# Editing a minibinder against EspG

The target is the ESX secretion-associated protein EspG from Pseudonocardia.

Target sequence: MIDWNRATVLTAAEFDVARDLLDLGRNPAVLELLSPGFTDVERARVVRGCLDTLAARGLFTGTAFEPNLVDDLRTVVAPEFQHDLVVAPPSWQRALVAQRAGRAVLATRIGDDVALLRVPPDDASAVLVELLGEVVPGPGAGVRIPVAVLGEAAERADGDADRLVYELLRRGCSGAEAEMLRRMGQVEGVAQLGAGRKGPDPCRAPGVLLVHATRDGCYVQRRPTPDVVGGPLPDDAVVHAGPADAAHLVRELDRLADAARRRRAPVGTRRAW

Starting binder: MRRGKKSVFNSELFWKMSNSVANFLNDIIFYDKEPPENRKIMEKMFEKIKKKFGKKAPEIIEFLERFLRQ

Here is the predicted structure of the unmutated complex.
């Protein structure tokens, strides 16, 4: 699905310099970019170096950036909608698919580089899930469990996997459900997938996906997010958890993206209509 | 899906962390706050982590700092 031969690869510094000189806005936080050059002299040296390397590649003329690069950078830095992926350390993979004006651009951080690739807008979820590699479902079946119940069981278990099963059984989980949640906790890798509307009035989806890689296979939990940034979850908030394959992750992320688009009533600047 | 080193977290830490950390990461990566604002948000989260995880808090904070390093 992803054709890396068509990607434009910039260093993090080149991305930052181009973004800055084009006055596009802040760096996307998911890419975790720095703005090198603390002093004016240091910054000028960084800028000159980046413009020279971009010019050598035909991406800068001496007075202007290549137009397709400008379009791609504007899409990534100032999107109308965003899907994103973060893989927990020690992995360093960070990515987003940014959408603006009917086009979509995948931007992914690899070490000190940022790869930019135009993708079909409808493929945003699938593109990010592809970055996870093979996603083989673990054993088990889906479960719905209140956040508070799961949290209390985890607190009481205090790191004891057998105790976790006991605390979950006491709170109404079946044996199969408790065992699956125990397996999910034996993580060897974790990734987070999310989506949201960007722009002047940003609004993230009402949930986030956490993907668990375990020795028994992959799982996903969909956790609700607070209505207000930094606020509490509702008392009746529910986690949906279960085995995951790539198609399941794509459907779940699509669902979150659809929910994010719907959270905003059609109001805003169209009030005069 | 890529796996890291053996159990970057033990199972207890992960489930306790998922309640505390997922929303923090989601806020950080989505809203594109300026670095000083992100630092303030991180510091508030670190204080919550210290209160909730006690002597295990340093490991969690180190993990988050690696993720958020400049």
């Amino acid at each position: 699905m992803i054709d890396w031969n068509r990607a434009t690869v910039l260093t993090a510094a080149e991305f930052d310099v181009a973004r800055d000189l084009l006055d596009l806005g802040r760096n996307p936080a998911v890419l975790e970019l720095l703005s090198p050059g603390f002093t004016d002299v240091e910054r000028a040296r960084v800028v000159r170096g980046c413009l020279d390397t971009l010019a050598a590649r035909g991406l800068f003329t001496g007075t202007a950036f290549e137009p397709n690069l400008v379009d791609d950078l504007r899409t990534v830095v100032a999107p109308e909608f965003q899907h994103d992926l973060v893989v927990a350390p020690p992995s360093w993979q960070r990515a987003l698919v940014a959408q603006r004006a009917g086009r979509a651009v995948l931007a992914t951080r690899i070490g000190d580089d940022v790869a930019l690739l135009r993708v079909p807008p409808d493929d945003a979820s699938a593109v990010l899930v592809e970055l996870l590699g093979e996603v083989v479902p673990g054993p088990g079946a889906g479960v719905r469990i209140p956040v508070a119940v799961l949290g209390e069981a985890a607190e009481r278990a205090d790191g004891d996997a057998d105790r976790l099963v006991y605390e979950l059984l006491r709170r109404g989980c079946s044996g199969a459900e408790a065992e699956m949640l125990r397996r999910m906790g034996q993580v060897e890798g974790v990734a987070q997938l999310g989506a949201g509307r960007k722009g002047p009035d940003p609004c993230r989806a009402p949930g986030v996906l956490l993907v668990h890689a375990t020795r028994d296979g992959c799982y996903v939990q969909r956790r609700p997010t607070p209505d207000v940034v930094g606020g509490p979850l509702p008392d009746d908030a529910v986690v949906h958890a279960g085995p995951a394959d790539a198609a399941h992750l794509v459907r779940e992320l699509d669902r979150l993206a659809d929910a994010a688009r719907r959270r905003r009533a059609p109001v805003g600047t169209r009030r005069a209509w | 899906m890529r796996r890291g080193k053996k159990s970057v977290f033990n199972s207890e830490l992960f489930w306790k962390m998922s309640n505390s950390v997922a929303n923090f990461l989601n806020d950080i990566i989505f809203y594109d706050k300026e670095p000083p604002e992100n630092r303030k948000i991180m510091e508030k989260m670190f204080e919550k982590i210290k209160k909730k995880f006690g002597k295990k808090a340093p490991e969690i904070i180190e993990f988050l700092e690696r993720f958020l390093r400049q």

Every structure and binding outcome here was predicted by computation, and none was measured in an experiment.

1. Ser7Glu, Ser11Asp, Asp32Pro and Phe63Asp were expected to weaken binding, so the starting binder remained the incumbent, or best design so far. Binder Ser11 had hydrogen-bonded to target Gln186, Asp32 had formed a salt bridge with target Lys198, and Phe63 had rested on target Ala88 and Pro89. The variant could not be placed reliably, leaving its new contacts unknown.

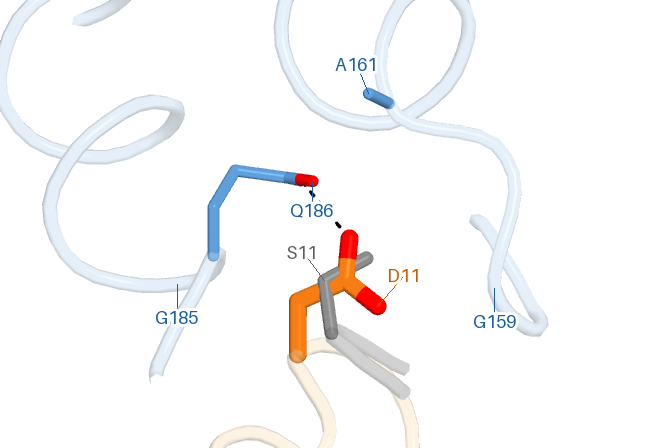
Ser11Asp, with the old side chain in gray, the new one in orange, and target residues including Gly185 and Gln186 in blue. Each close-up shows one of several predicted models, with close polar atoms joined by dashes; the text goes by what most predictions agree on, which may be fewer bonds.

2. Ser18Lys, Lys52His and Arg69Glu yielded a binder predicted to grip the target far less firmly than the incumbent. No dependable pose emerged. Binder Ser18 had just reached target Leu210, Gln221 and Arg223, so a long, positive lysine may have been crowded or repelled there. A mostly neutral histidine would also be a poor substitute in Lys52's salt bridge with target Glu155.

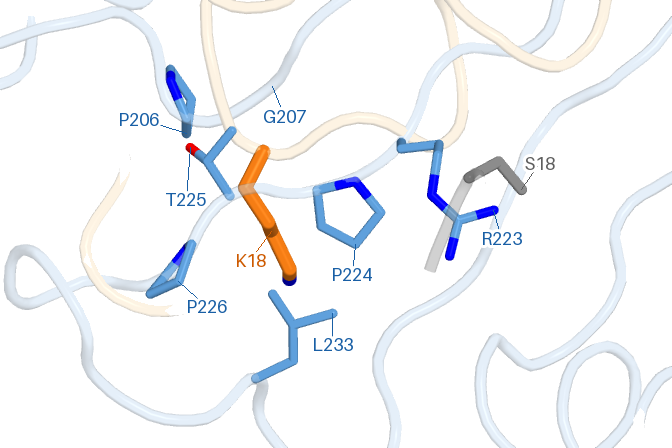
Ser18Lys laid onto the incumbent's pose, near target Arg223, Pro224 and Thr225.

3. The Lys16Gln, Phe63Gly and Arg69Glu variant was modelled to bind about as strongly as the incumbent and was not kept. Binder Gln16 replaced a salt bridge to target Asp158 with a hydrogen bond, and Glu69 made a backbone hydrogen bond to target Glu32. Gly63 lost the ring's packing, though new contacts, such as binder Val8 against target Pro89, may have compensated.

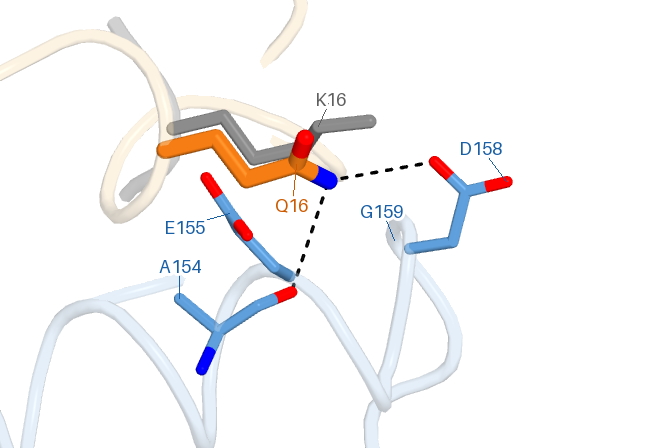
Lys16Gln beside target Ala154, Glu155 and Asp158.

4. Lys16Arg, Asn19Asp and Asp32Lys pushed predicted binding upward, making this variant the incumbent. Binder Asp19 turned a hydrogen bond with target Arg223 into a salt bridge, while Arg16 stayed paired with target Asp158. Lys32 gave up the salt bridge to target Lys198, so the gain may have come despite that edit.

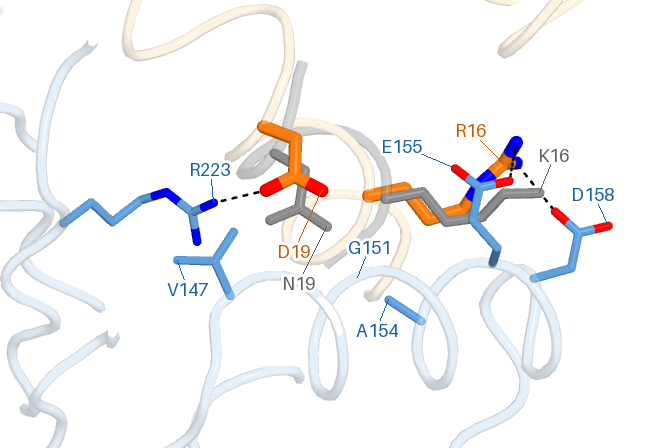
Lys16Arg and Asn19Asp with target Glu155, Asp158 and Arg223.

5. With Phe24Leu, Leu25Ile and Lys32Asp, computed affinity came out far ahead of the incumbent's, and all three edits were carried forward. Binder Asp32 recovered its salt bridge to target Lys198 and its hydrogen bond to the backbone of target Ala29, suggesting that an acid suited this spot. Ile25 added hydrophobic contact with target Val86. Position 24 had no lasting target contact before or after.

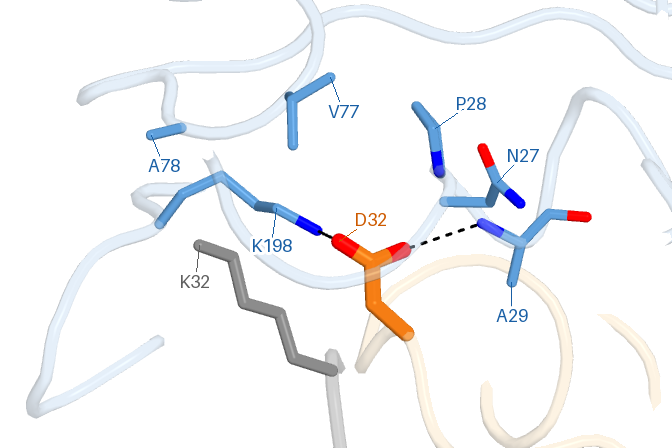
Lys32Asp near target Pro28, Ala29 and Lys198.

6. Arg16Lys, Ala22Phe, Ile25Leu and Pro35Asp were expected to improve binding, and this variant became the incumbent. Where binder Ala22 had offered only a backbone hydrogen bond, the large Phe22 ring lay against target Val190, Gln192 and Leu210. Asp35 gained a hydrogen bond to the backbone of target Arg271, while positions 16 and 25 kept their main partners. Burying the ring plausibly helped, but the pose also shifted, and no edit was tested alone.

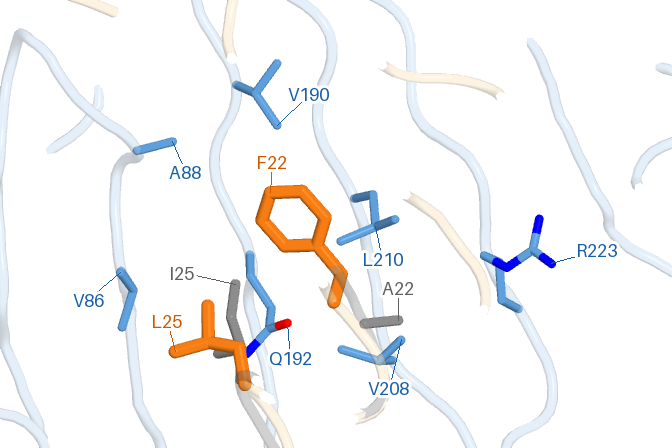
Ala22Phe and Ile25Leu with target Val86, Val190, Gln192 and Leu210.

7. Trp15Ala, Ser18Leu and Asp19Gly gave a binder with a far looser predicted grip than the incumbent's. It had no trustworthy pose. Binder Trp15 had filled a largely hydrophobic pocket that included target Leu150, Leu164, Leu181 and Met184, and alanine would leave that space mostly empty. Leucine also lacks the hydroxyl of Ser18, which had hydrogen-bonded to target Gln221, and glycine tends to destabilize helices.

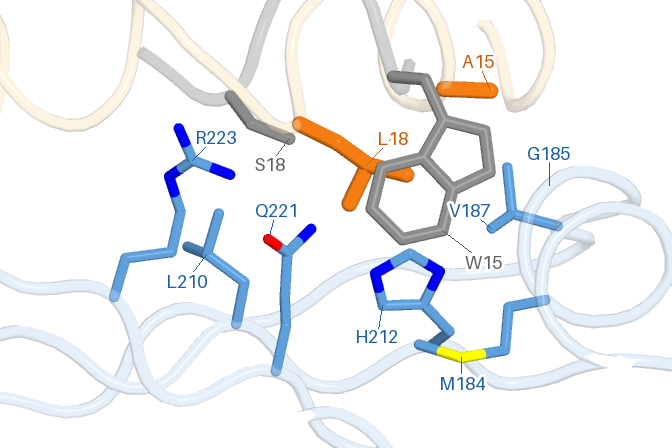
Trp15Ala and Ser18Leu laid onto the incumbent's pose, near target Met184, His212 and Gln221.

8. The Trp15Gln, Asp27Trp, Lys33Asp and Arg66Trp variant was modelled to bind far less strongly than the incumbent. Binder Gln15, smaller and polar, only grazed the tryptophan's pocket. Trp27 and Trp66 packed against the target but gave up salt bridges to its Arg270 and Glu32, respectively. These losses apparently outweighed Asp33's new salt bridge with target Arg26.

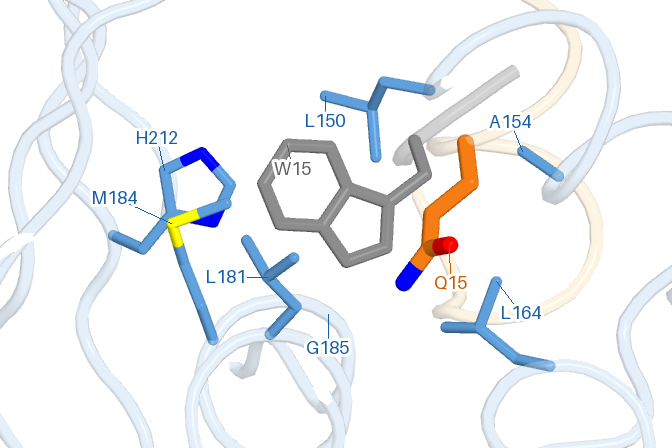
Trp15Gln among target Leu150, Leu164, Leu181 and Met184.

9. Arg3Lys, Asp35Leu and Phe63Leu pushed predicted binding downward. Binder Lys3 kept the positive charge but lost the salt bridge to target Glu188, and Leu35 let go of target Arg271. Phe63 had spanned target Val86, Ala88, Pro89 and Trp92, whereas leucine reached only Trp92. Any of these losses could have contributed.

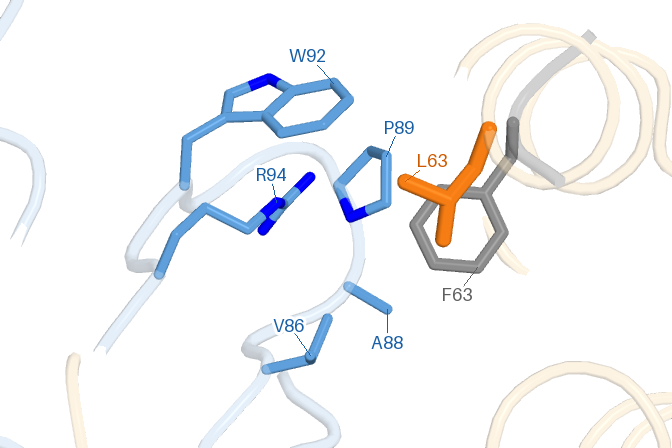
Phe63Leu beside target Val86, Ala88, Pro89 and Trp92.

10. With Phe14Ser, Asn23Leu, Phe30Val and Phe67Ile, computed affinity fell far behind the incumbent's. Binder Ser14 traded packing against target Val187, Val190, Leu210 and His212 for a hydrogen bond to the backbone of target Gly185. Val30 lost most of the ring's contacts between target Gly196 and Arg204, and Ile67 merely brushed the target. The pose moved too. Removing three aromatic rings probably cost more than Leu23 gained against target Pro226.

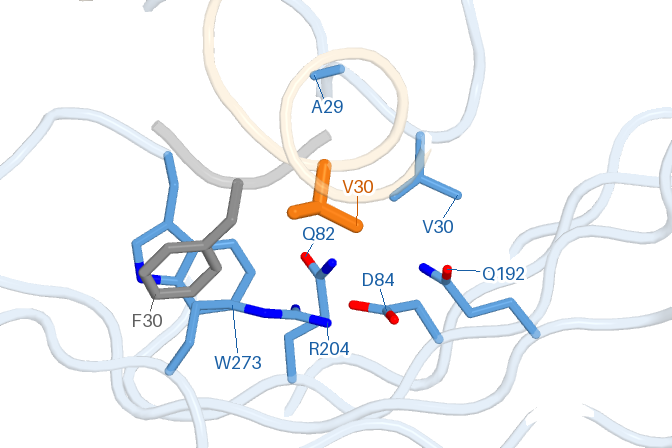
Phe30Val with target Val30, Arg204 and Trp273.

11. Ser11Trp, Ile29His and Arg69Trp were expected to weaken binding greatly. Binder Trp11 gained packing against target Ala88, Val187 and Val190, His29 stayed on target Val30 but left target Asp84, and Trp69 found no stable partner. These contacts did not explain so large a drop, although the added bulk may have caused the accompanying change of pose.

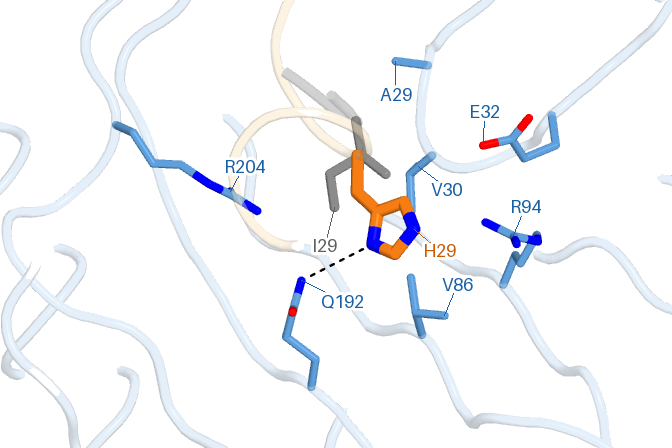
Ile29His near target Ala29, Val30 and Val86.

12. Lys5Glu, Leu13His, Phe22Asp and Asn26Val yielded a binder predicted to hold the target far less firmly than the incumbent. Binder Asp22 lost all the ring's packing, consistent with a short acid being ill suited to target Val190 and Leu210. Val26 lost the asparagine's hydrogen bonds to target Arg204. Contacts at positions 5 and 13 were unchanged, making 22 and 26 the likelier causes.

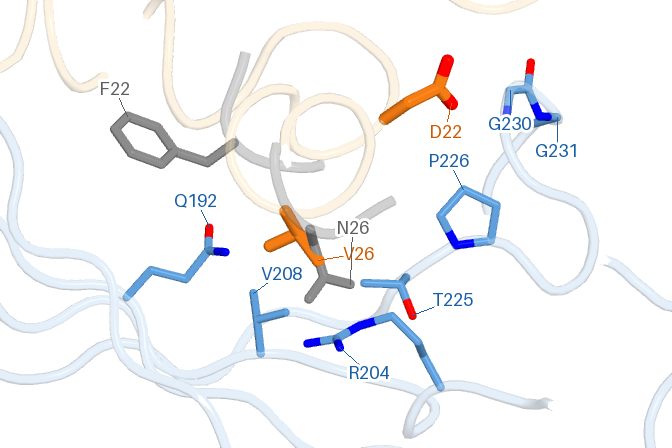
Asn26Val and Phe22Asp with target Gln192, Arg204 and Val208.

13. The Asp27Asn, Phe30Tyr and Asp32Thr variant was modelled to bind less strongly than the incumbent. Binder Tyr30 found new hydrogen bonds, including one to target Asp84. However, Asn27 lost the salt bridge to target Arg270, and Thr32 lost those to target Arg26 and Arg271. Removing two acids from this positive region probably hurt, and it obscured the tyrosine's own effect.

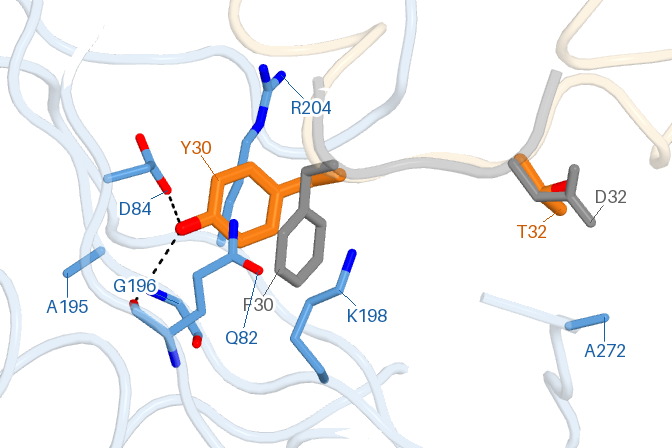
Phe30Tyr and Asp32Thr with target Gln82, Asp84, Gly196 and Lys198.

14. Leu13Asn, Ile29Val and Lys33Ile left predicted binding basically unmoved, and the incumbent stayed. Binder Asn13 still touched target Gly159, and the smaller Val29 still lay against target Val30. Ile33 removed a positive charge near target Arg26, but any relief of repulsion brought no net benefit.

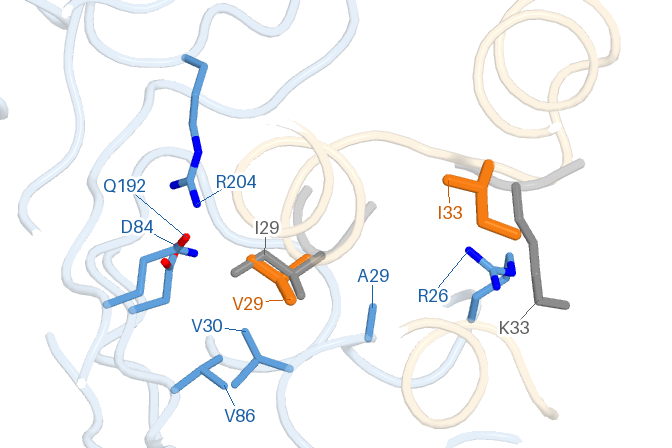
Ile29Val and Lys33Ile near target Arg26, Val30 and Asp84.

15. With Leu13Ala, Asn26Asp and Met45Arg, computed affinity came out behind the incumbent's. Binder Asp26 exchanged hydrogen bonds with target Arg204 for a salt bridge. Meanwhile Ala13 largely withdrew from target Asp158 and Gly159, as did Arg45 from target Val229. The new charge pair either was no improvement or could not offset the lost packing.

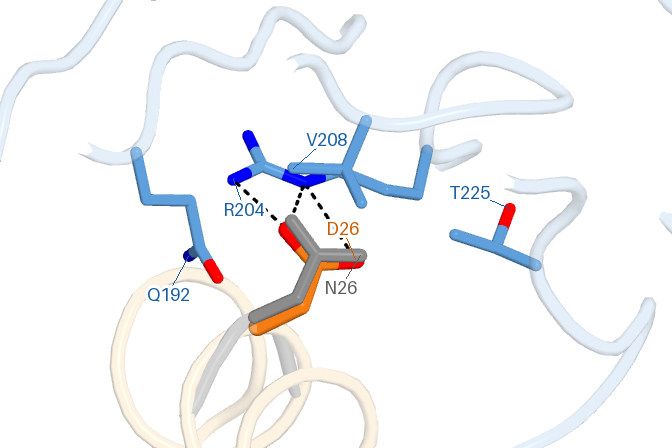
Asn26Asp beside target Arg204 and Val208.

16. Ile28Val, Tyr31Thr and Phe63Val were expected to weaken binding. Binder Tyr31 had hydrogen-bonded to the backbone of target Arg204 and leaned on target Arg270, but the shorter threonine reached only target Val229. Val63 kept only target Trp92, while position 28 remained at the fringe. Losing the two rings was the likeliest cause.

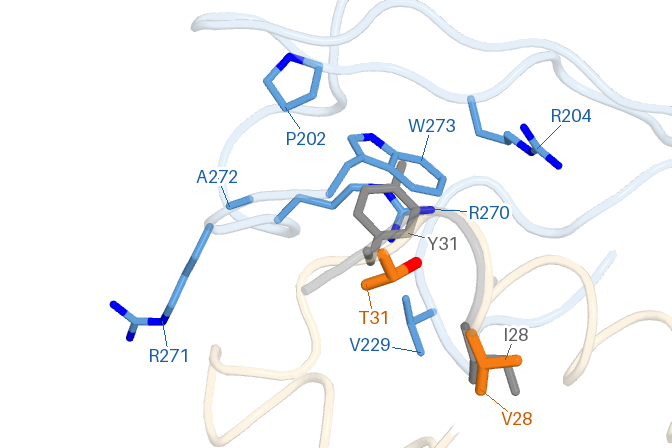
Tyr31Thr and Ile28Val with target Arg204, Val229 and Arg270.

The best design overall was variant 6, predicted to bind far better than the starting binder. Its net edits were Asn19Asp, Ala22Phe, Phe24Leu and Pro35Asp.

Final binder: MRRGKKSVFNSELFWKMSDSVFNLLNDIIFYDKEDPENRKIMEKMFEKIKKKFGKKAPEIIEFLERFLRQ

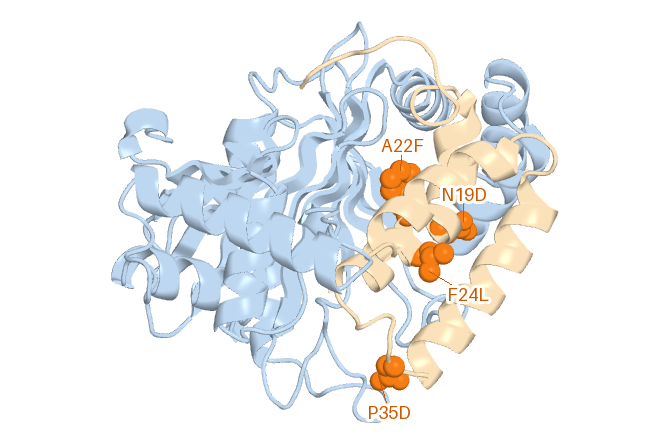
The final complex, with the target in pale blue, the binder in pale orange, and side chains that differ from the start as orange spheres.

Against EspG, the predictions favored large hydrophobic side chains along the binder's first helix. Trp15 filled the pocket around target Leu181 and Met184, Phe14 and Phe22 covered target Val190 and Leu210, and Phe30 lay between target Gly196 and Arg204. From the third helix, Phe63 and Phe67 flanked target Val86. Every variant that removed a ring at 14, 15, 22 or 67 fared far worse, though always alongside other edits. Phe63 was less clearly needed, since one variant held level with glycine there.

Around that core, the predictions favored binder aspartates at 27, 32 and 35, facing the positive region formed by target Arg26, Arg270 and Arg271. They also favored compact hydrogen-bonding side chains at 18 and 26, and positive ones at 3, 16 and 52 opposite target Glu188, Asp158 and Glu155. Binder Asp19 could pair with target Arg223, although it hardly reached it in the final complex. Gln16 and Val29 each appeared in a variant that held level.

The changes to avoid, on these predictions, were shrinking the binder's aromatic anchors or making them polar, neutralizing the acids that face the target's arginines, and adding bulk at binder positions 11 or 18. An extra salt bridge did not rescue variants that had given up core packing.